User: I want to learn what makes a nanobody suit this target, a RelE/StbE-family mRNA interferase toxin from Gammaproteobacteria. Its sequence, possibly one domain of the full protein, is: MRVRWLALALRDLEGITDYIAQDSPGAALRMADRIELCVQGLERHPEQGRAGRVSSTRELVVTSTPYLVVYRLNTQSVDILRVLHGAQQWPPGGS
The starting binder is: DVQLVESGGGLVQPGGSLRLSCAASESIFSSLQMAWYRQGPGEQRELVAVIFPGDRANYADSVKGRFTISRDNAKNMVYLLMSNLRPEDTAVYYCNRSRGAPWGQGTQVTVSS

Modelled complex:
């Protein structure tokens, strides 16, 4: 299945890399790389994540990091919806 | 496989400028980070510059204000504009995405008076 990064997920990744790069551009690059590698694994194993907190979504823990990928399976693609810190509120609004 | 080819290196005097280019065999630049690294004689490869999604750039402290990373996603190209070059910038320069691609041959930059 093809992986697609949707706009909000790209913005999430930008925020993560900006935050880390303030201290270390190399650490930011390594973190972005680890997240991307985990997401790439969804091409072959799209159902490896757990059932998500939002209906019709799935969640994949990025191993050895505090980050979580929220994604959706479509007929021909895996859509990456968000990349969140594990302590972040999801879904938005605190329900 | 993605193949990355570096070019634009050469011999330059201190204070000079060079622009390095990195050509990719496939369209891998559109959504993901790319970086320039360098390896001096007897040294480990070190990060020089990175460009993230949204075309945001970050630099090693040693090159801030002198080097500029950029990319042209339509041409599958990444660039490193190097200004005010110093002898300690002498190294083989490599581009890579931070995961999975084999290292290219690199391009030699030599800064010598």
């Amino acid at each position: 299945m093809r992986v697609r990064w949707l706009a909000l997920a790209l913005r999430d990744l930008e925020g993560i890399t900006d935050y880390i790069a303030q201290d270390s551009p190399g650490a930011a690059l390594r973190m972005a790389d680890r997240i991307e590698l985990c997401v790439q694994g969804l091409e072959r194993h799209p159902e490896q994540g757990r059932a998500g907190r939002v209906s019709s979504t799935r969640e994949l823990v990025v191993t050895s990091t505090p980050y979580l990928v929220v994604y959706r399976l479509n007929t021909q693609s895996v859509d990456i919806l968000r990349v969140l810190h594990g302590a972040q509120q999801w879904p938005p609004g605190g329900s | 496989d993605v193949q990355l080819v570096e070019s634009g290196g050469g011999l330059v005097q201190p204070g000079g400028s060079l622009r390095l280019s990195c050509a990719a065999s496939e369209s891998i630049f559109s959504s993901l980070q790319m970086a320039w690294y360098r390896q001096g004689p007897g040294e480990q490869r070190e990060l020089v510059a990175v460009i993230f999604p949204g075309d945001r750039a970050n630099y090693a402290d040693s090159v801030k204000g002198r080097f500029t990373i950029s990319r042209d996603n339509a041409k599958n190209m990444v660039y490193l504009l190097m200004s005010n070059l110093r002898p300690e910038d002498t190294a083989v320069y490599y581009c890579n995405r931070s995961r999975g691609a084999p290292w290219g041959q690199g391009t030699q930059v030599t800064v010598s008076s």
Where does the binder sit?

Advisor: Mostly on the target's helices. Residues are counted straight along each chain, not by an antibody scheme. The site mixes greasy residues (Leu10, Leu13, Leu29, Ala32, Leu37, plus Trp5 on a strand) with acids (Glu14, Asp18, Asp33, Glu36). In the binder, Phe52 in CDR2 covers Thr17, Ala28, Leu29 and Ala32, Arg56 forms salt bridges with Glu14 and Asp18, and Arg99 in CDR3 forms one with Glu36. Structures and binding outcomes here are a prediction model's plausible guesses; nothing has been measured.

User: Take asparagine in place of Phe52 and aspartate in place of Asn58, both in CDR2. Is this candidate likely to be stickier?

Advisor: No, it's predicted to be less sticky, so the template stays. Phe52 covers the greasy patch, while Asn58 touches Ala21 and Pro25. With both changed, the model finds no reliable pose. Small, polar asparagine probably makes a poor substitute for a greasy ring.

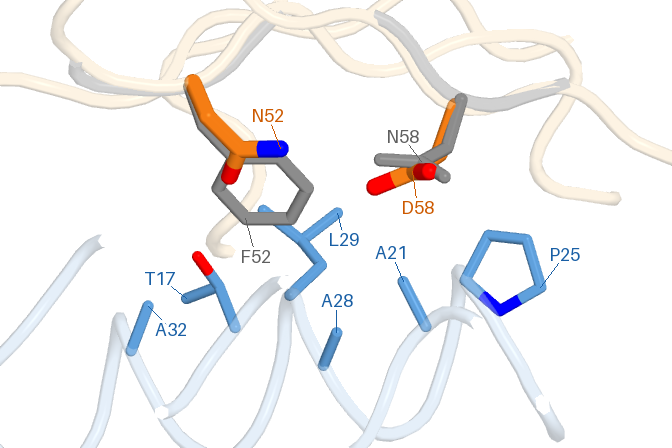
Asparagine in place of Phe52 and aspartate in place of Asn58 (old side chains gray, new orange), near the target's Thr17, Ala21, Pro25, Ala28, Leu29 and Ala32 (blue). The close-ups each come from a single predicted structure, whose polar contacts are dashed; the discussion ignores those that don't recur across predictions.

User: What is the expected outcome of valine in place of Pro53 in CDR2, with leucine in place of Arg99 in CDR3?

Advisor: Likely improved relative to the template, so both mutations carry forward. Pro53 touches only Leu13; Val53 reaches Leu10, Leu13 and Glu14. Leu99 keeps the backbone hydrogen bond to Asp33 but swaps Arg99's salt bridge with Glu36 for contact with Leu37. Leu32 also gains Trp5 and Leu13, and Val50 gains Leu29. The added greasy contact may outweigh the lost charge pair, though the two mutations can't be separated.

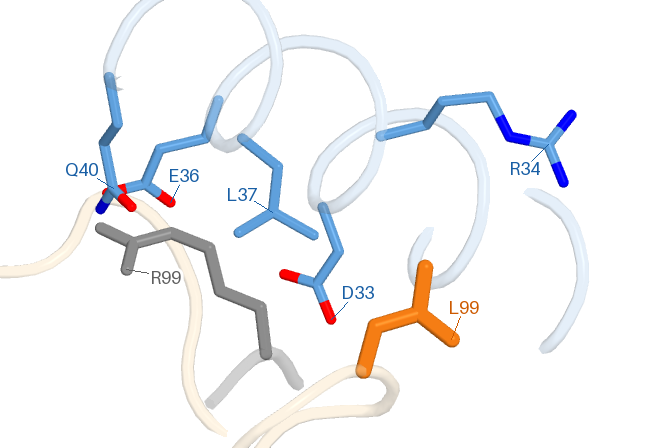
Leucine in place of Arg99, with the target's Asp33, Arg34, Glu36, Leu37 and Gln40.

User: Is a candidate with isoleucine in place of Val50 and leucine in place of Arg56 an upgrade?

Advisor: No, it's a large predicted downgrade, and the template is unchanged. Both residues are in CDR2: Val50 rests on Leu29, and Arg56 touches Glu14 and Asp18, with a salt bridge to Asp18. The candidate has no dependable pose. Uncharged leucine can't form that salt bridge, which may be part of the problem.

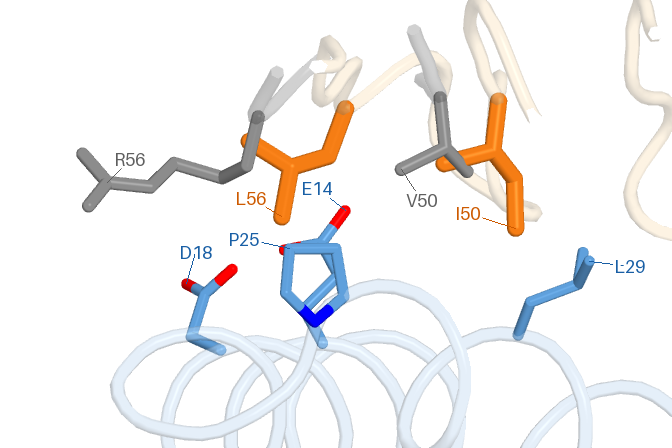
Leucine in place of Arg56 and isoleucine in place of Val50, beside the target's Glu14, Asp18, Pro25 and Leu29.

User: Does arginine in place of Gly100, in CDR3, strengthen or weaken the complex?

Advisor: It's predicted to do neither, so the template keeps Gly100. That glycine has no lasting contact with the target. Arg100 settles against Leu37, but Val50 loses Leu29, and the gain and loss may roughly cancel.

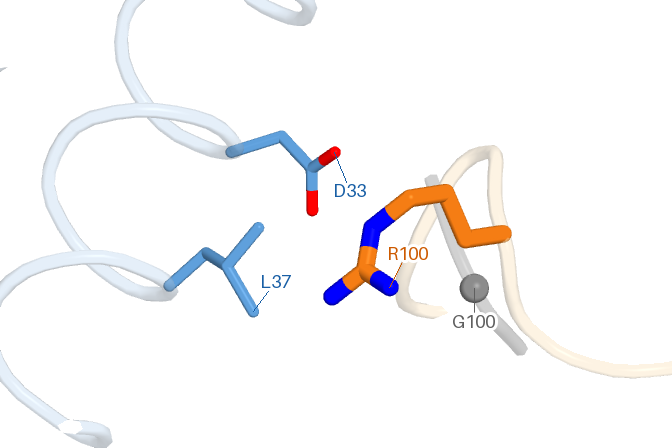
Arginine in place of Gly100, near the target's Asp33 and Leu37.

User: Now three mutations: tyrosine in place of Leu32 (CDR1), glycine in place of Arg56 (CDR2) and threonine in place of Arg97 (CDR3). Stickier?

Advisor: No, the model expects it to be far less sticky, and nothing carries over. Leu32 nestles among Trp5, Leu10, Leu13 and Glu36; Arg56 pairs with Asp18, and Arg97 with Glu36. The candidate's placement is too uncertain to read new contacts. Removing two positive charges facing acids is a plausible cost, but the mutations' shares are unknown.

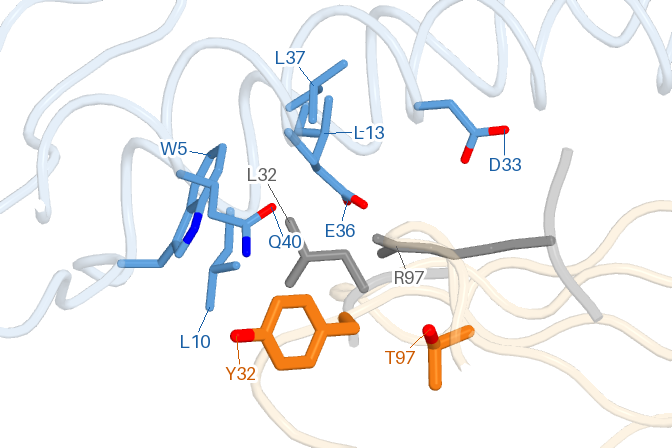
Tyrosine in place of Leu32 and threonine in place of Arg97, with the target's Trp5, Leu10, Leu13, Asp33, Glu36, Leu37 and Gln40.

User: What should I expect from histidine in place of Gly54, in CDR2?

Advisor: A large predicted improvement over the template, so His54 is kept. Gly54 only grazes Glu14. His54 packs against Leu10, Arg11 and Glu14 and hydrogen-bonds to Glu14. Phe52 gains Ala32, while Val53 gives up Leu10. This is a lone mutation, so the gain belongs to it; histidine's ring probably helps by offering both surface and a polar group where glycine has no side chain.

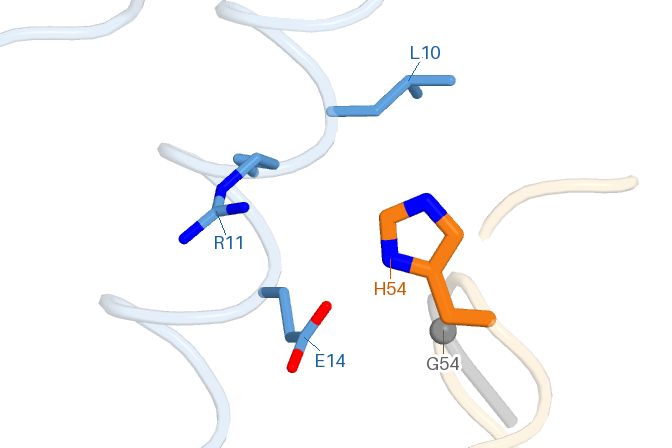
Histidine in place of Gly54, against the target's Leu10, Arg11 and Glu14.

User: Would tyrosine in place of Gln33 and valine in place of Ala35, both in CDR1, be an upgrade?

Advisor: No, it's predicted to be a steep downgrade, and the template holds. Gln33 packs on Leu29 and Ala32 and hydrogen-bonds to Glu36 and to Ala32's backbone. Tyr33 keeps the packing but bonds to Asp33 instead. Val35, like Ala35, only brushes Leu29. Meanwhile Phe52 loses Ala28 and Ala32, and Val53 loses Leu13. The added bulk may be disturbing these neighbors.

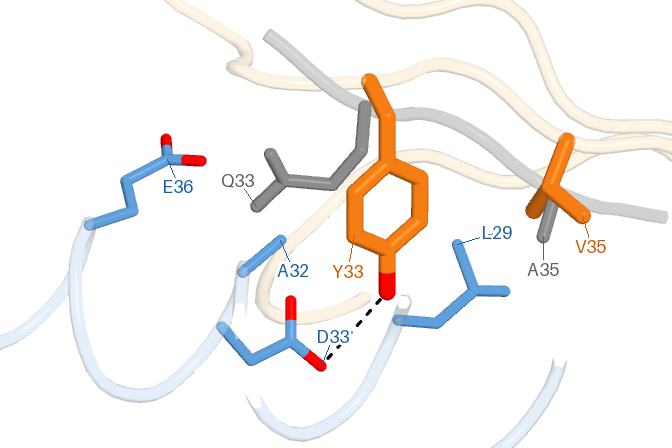
Tyrosine in place of Gln33 and valine in place of Ala35, around the target's Leu29, Ala32, Asp33 and Glu36.

User: Does phenylalanine in place of Leu32 strengthen or weaken the complex?

Advisor: It weakens it greatly, by prediction, so Leu32 stays. Leucine touches Trp5, Leu13 and Glu36, whereas Phe32 touches only Gln40. Val53 also loses Leu13. Both side chains are greasy, so size or shape is the likelier issue.

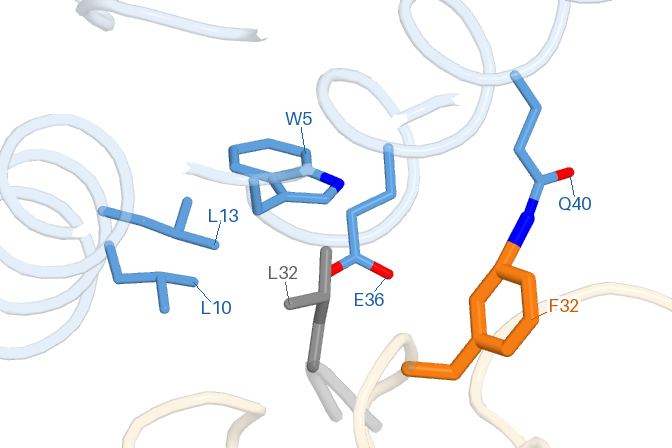
Phenylalanine in place of Leu32, with the target's Trp5, Leu10, Leu13, Glu36 and Gln40.

User: Consider leucine in place of Ala35, tryptophan in place of Phe52 and lysine in place of Arg56. Is that likely to be stickier?

Advisor: No, likely much less sticky, on the model's estimate; the template remains. Leu35 gains real contact with Leu29, and Lys56 keeps the salt bridge with Asp18 but leaves Glu14. Trp52, however, holds only Thr17 of Phe52's four partners, and Gln33 loses Ala32 and Glu36. Extra bulk at 35 and 52 may be crowding the interface.

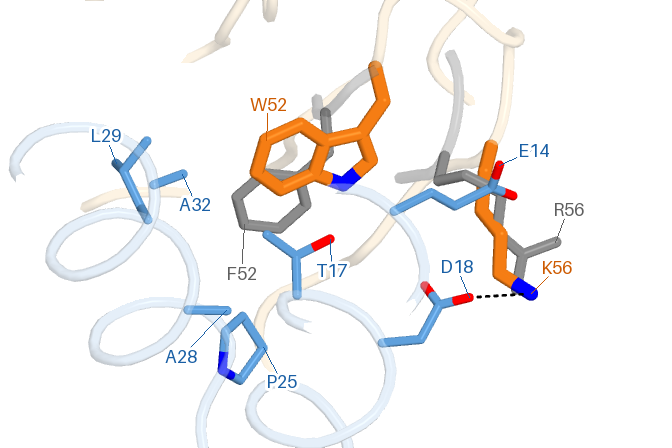
Tryptophan in place of Phe52 and lysine in place of Arg56, near the target's Glu14, Thr17, Asp18, Pro25, Ala28, Leu29 and Ala32.

User: What is the expected result of glycine in place of Ser30 (CDR1) with tyrosine in place of Phe52?

Advisor: Likely impaired, and severely, so neither is adopted. Ser30 hydrogen-bonds to Glu36, and Phe52 still covers its greasy patch. The candidate gives no trustworthy pose. Tyrosine would bring a polar hydroxyl to that patch, a possible cost, but losing the serine could matter too.

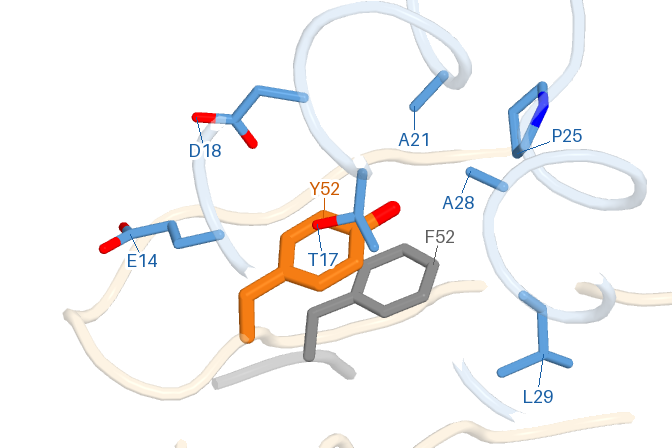
Tyrosine in place of Phe52, by the target's Glu14, Thr17, Asp18, Ala21, Pro25, Ala28 and Leu29.

User: And tyrosine in place of Phe52 together with arginine in place of Leu99: an upgrade?

Advisor: No, a large downgrade is predicted, and the template keeps both residues. Phe52 has its four contacts, while Leu99 merely skims the target's Arg30. The model can't place this candidate convincingly, so the contacts don't show which mutation is to blame.

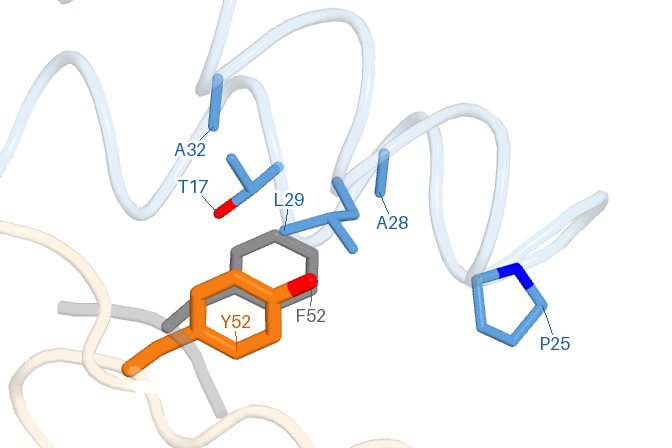
Tyrosine in place of Phe52, with the target's Thr17, Pro25, Ala28, Leu29 and Ala32.

User: Does combining asparagine in place of Ser30, isoleucine in place of Val50 and lysine in place of Arg56 strengthen or weaken the complex?

Advisor: The prediction is that it weakens it badly, so the template stands. Asn30 loses Ser30's hydrogen bond to Glu36. Ile50 still packs on Leu29, and Lys56 still pairs with Asp18 while touching Glu14. Leu47, in the framework, loses Pro25, and Phe52 loses Ala32. These changes look modest beside so large a drop, and don't fully explain it.

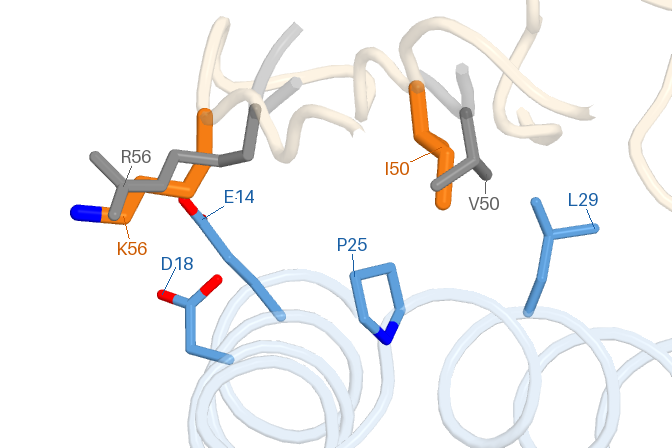
Lysine in place of Arg56 and isoleucine in place of Val50, close to the target's Glu14, Asp18, Pro25 and Leu29.

User: Is isoleucine in place of His54 likely to make the binder stickier?

Advisor: No, it's expected to be far less sticky, so His54 remains. The histidine packs on Leu10, Arg11 and Glu14 and hydrogen-bonds to Glu14. With isoleucine, no clear pose emerges. Its side chain is greasy but can't hydrogen-bond, which probably matters beside Glu14.

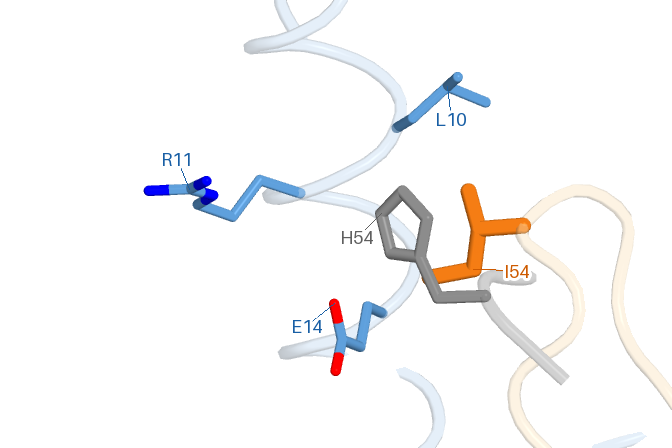
Isoleucine in place of His54, facing the target's Leu10, Arg11 and Glu14.

User: Report the expected outcome of alanine in place of Asn58, with arginines in place of both Leu99 and Gly100.

Advisor: Likely improved relative to the template, so all three carry forward. Ala58 keeps Pro25 but drops Ala21. Arg99 has no lasting contact, while Arg100 packs on Asp33 and Leu37 and forms a salt bridge with Asp33. Arg97 gives up its salt bridges with Asp33 and Glu36. Arg100's charge suits Asp33, a likely benefit, but the gain belongs to the trio.

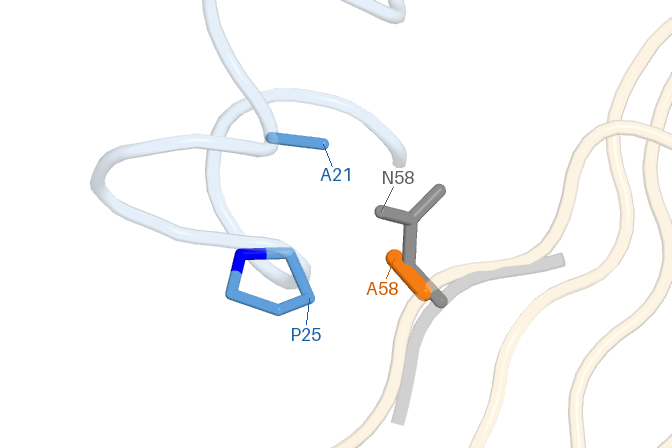
Alanine in place of Asn58, beside the target's Ala21 and Pro25.

User: Would histidine in place of Arg56 and glycine in place of Arg97 be an upgrade?

Advisor: No, it's a predicted downgrade, and the template is retained. His56 hydrogen-bonds to Glu14 and Asp18, but Arg56's salt bridge with Asp18 is gone. Arg97 had only slight contact with Asp33, and Gly97 has none that lasts. Gln33 gains a hydrogen bond to Asp33, while Ser98 loses Leu29. Less positive charge facing the acids may explain some of the decline.

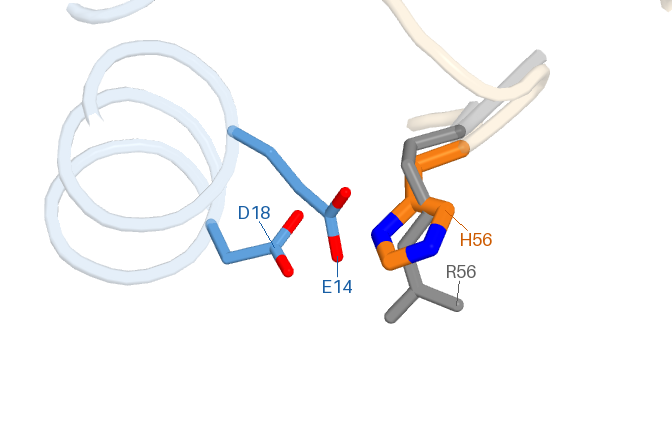
Histidine in place of Arg56, near the target's Glu14 and Asp18.

User: What about arginine in place of His54, tyrosine in place of Arg56 and phenylalanine in place of Arg100: stronger or weaker?

Advisor: Much weaker, according to the model, so the template is kept. Arg54 leaves Leu10 and Glu14 to pair with Asp18, and Tyr56 touches only Ala21. Phe100 packs on Asp33, Glu36 and Leu37 but can't form a salt bridge. The whole binder shifts: Leu32 leaves Trp5 and Glu36 for Leu10, and Gln33 trades Leu29 for Thr17.

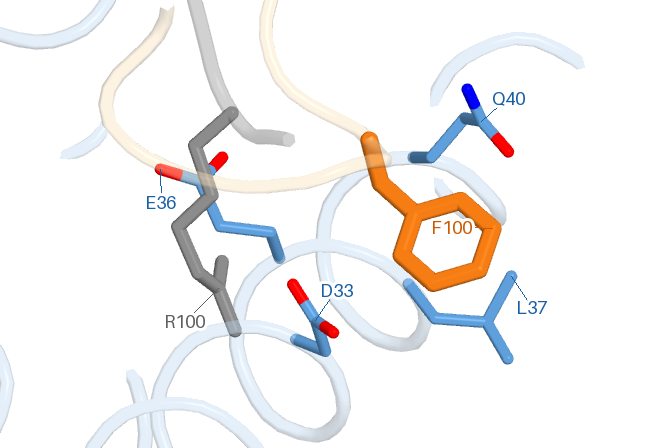
Phenylalanine in place of Arg100, with the target's Asp33, Glu36, Leu37 and Gln40.

User: Take isoleucine in place of Val50 on its own. Stickier?

Advisor: No, likely far less sticky, so Val50 stays. Both side chains pack on Leu29, yet with isoleucine the binder shifts: Leu32 loses Trp5 and Glu36, and Gln33 swaps Leu29 for Thr17. Isoleucine is only slightly larger, so the spot may be tight, though the contacts don't prove it.

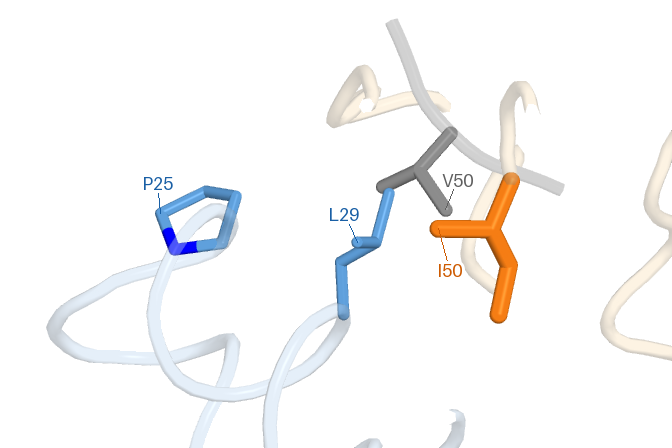
Isoleucine in place of Val50, by the target's Pro25 and Leu29.

User: What is expected from leucine in place of Phe52, proline in place of Ala58 and serine in place of Arg100?

Advisor: Likely impaired by a wide margin, leaving the template as it is. Phe52 has its greasy patch, Ala58 touches Pro25, and Arg100 pairs with Asp33. The candidate yields no firm pose. Serine can't replace arginine's charge, a probable loss, but the three effects are tangled.

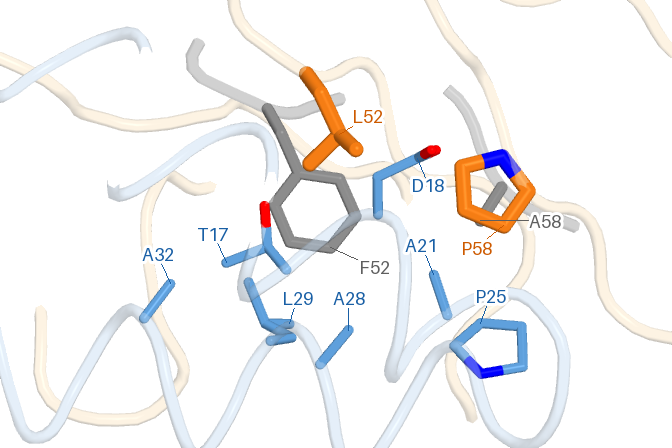
Leucine in place of Phe52 and proline in place of Ala58, around the target's Thr17, Asp18, Ala21, Pro25, Ala28, Leu29 and Ala32.

User: Is the set of serine in place of Ala35, tyrosine in place of Phe52 and glycine in place of Arg100 an upgrade?

Advisor: No, it's a major downgrade by prediction, and the template survives intact. Ala35 barely meets Leu29, but Phe52 and Arg100 both make substantial contacts. Again the modelled pose is unreliable. Glycine removes the side chain that pairs with Asp33, which may contribute.

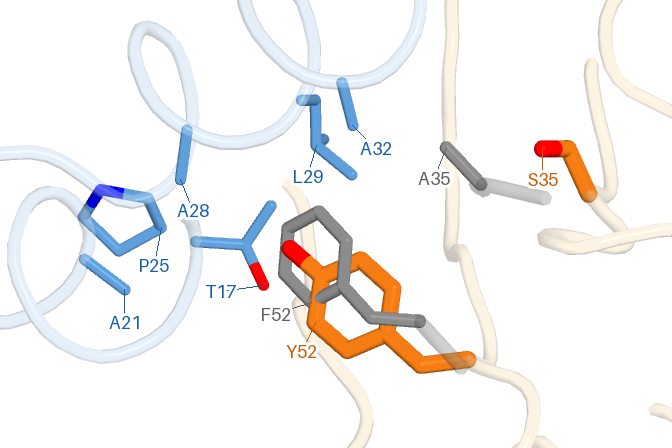
Tyrosine in place of Phe52 and serine in place of Ala35, near the target's Thr17, Ala21, Pro25, Ala28, Leu29 and Ala32.

User: Which design is best overall, then?

Advisor: The template as it now stands, predicted to bind far better than the start, with a confidently modelled interface. It differs by Val53, His54, Ala58 and Arg100; position 99 is back to its original arginine. Its sequence is: DVQLVESGGGLVQPGGSLRLSCAASESIFSSLQMAWYRQGPGEQRELVAVIFVHDRAAYADSVKGRFTISRDNAKNMVYLLMSNLRPEDTAVYYCNRSRRAPWGQGTQVTVSS

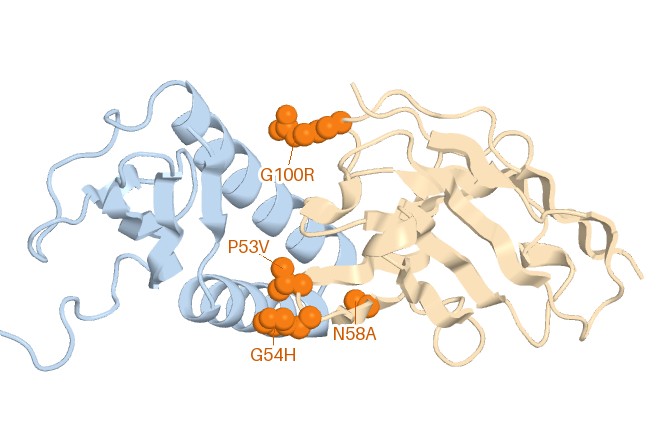
The whole complex, target pale blue and binder pale orange, with the side chains that differ from the start as orange spheres.

User: So what does this target want from a binder?

Advisor: The predictions favor a greasy core ringed by charge-matched contacts. His54 has the clearest support: it beats glycine and isoleucine in single swaps, touching Leu10 and bonding to Glu14. Single swaps also favor Leu32 over phenylalanine, and Val50 over isoleucine, so extra size is best avoided at both. Phe52 covers Thr17, Ala28, Leu29 and Ala32; every candidate replacing it falls, though always with other mutations aboard.

For the acids, the predictions favor Arg56 near Glu14 and Asp18, and Arg100 near Asp33. Charge alone isn't a guarantee: lysine at 56 keeps the salt bridge in candidates that still fail, and Arg100 by itself made no difference in an earlier template. Gln33, bonding to Glu36, is also worth keeping, though its only replacement came with a change at 35. Val53 and Ala58 arrived in winning combinations, so their own shares are unknown. Position 99 seems more tolerant, since both leucine and arginine appear in improved designs. Above all, avoid enlarging the snug greasy positions or stripping positive charge that faces the acids.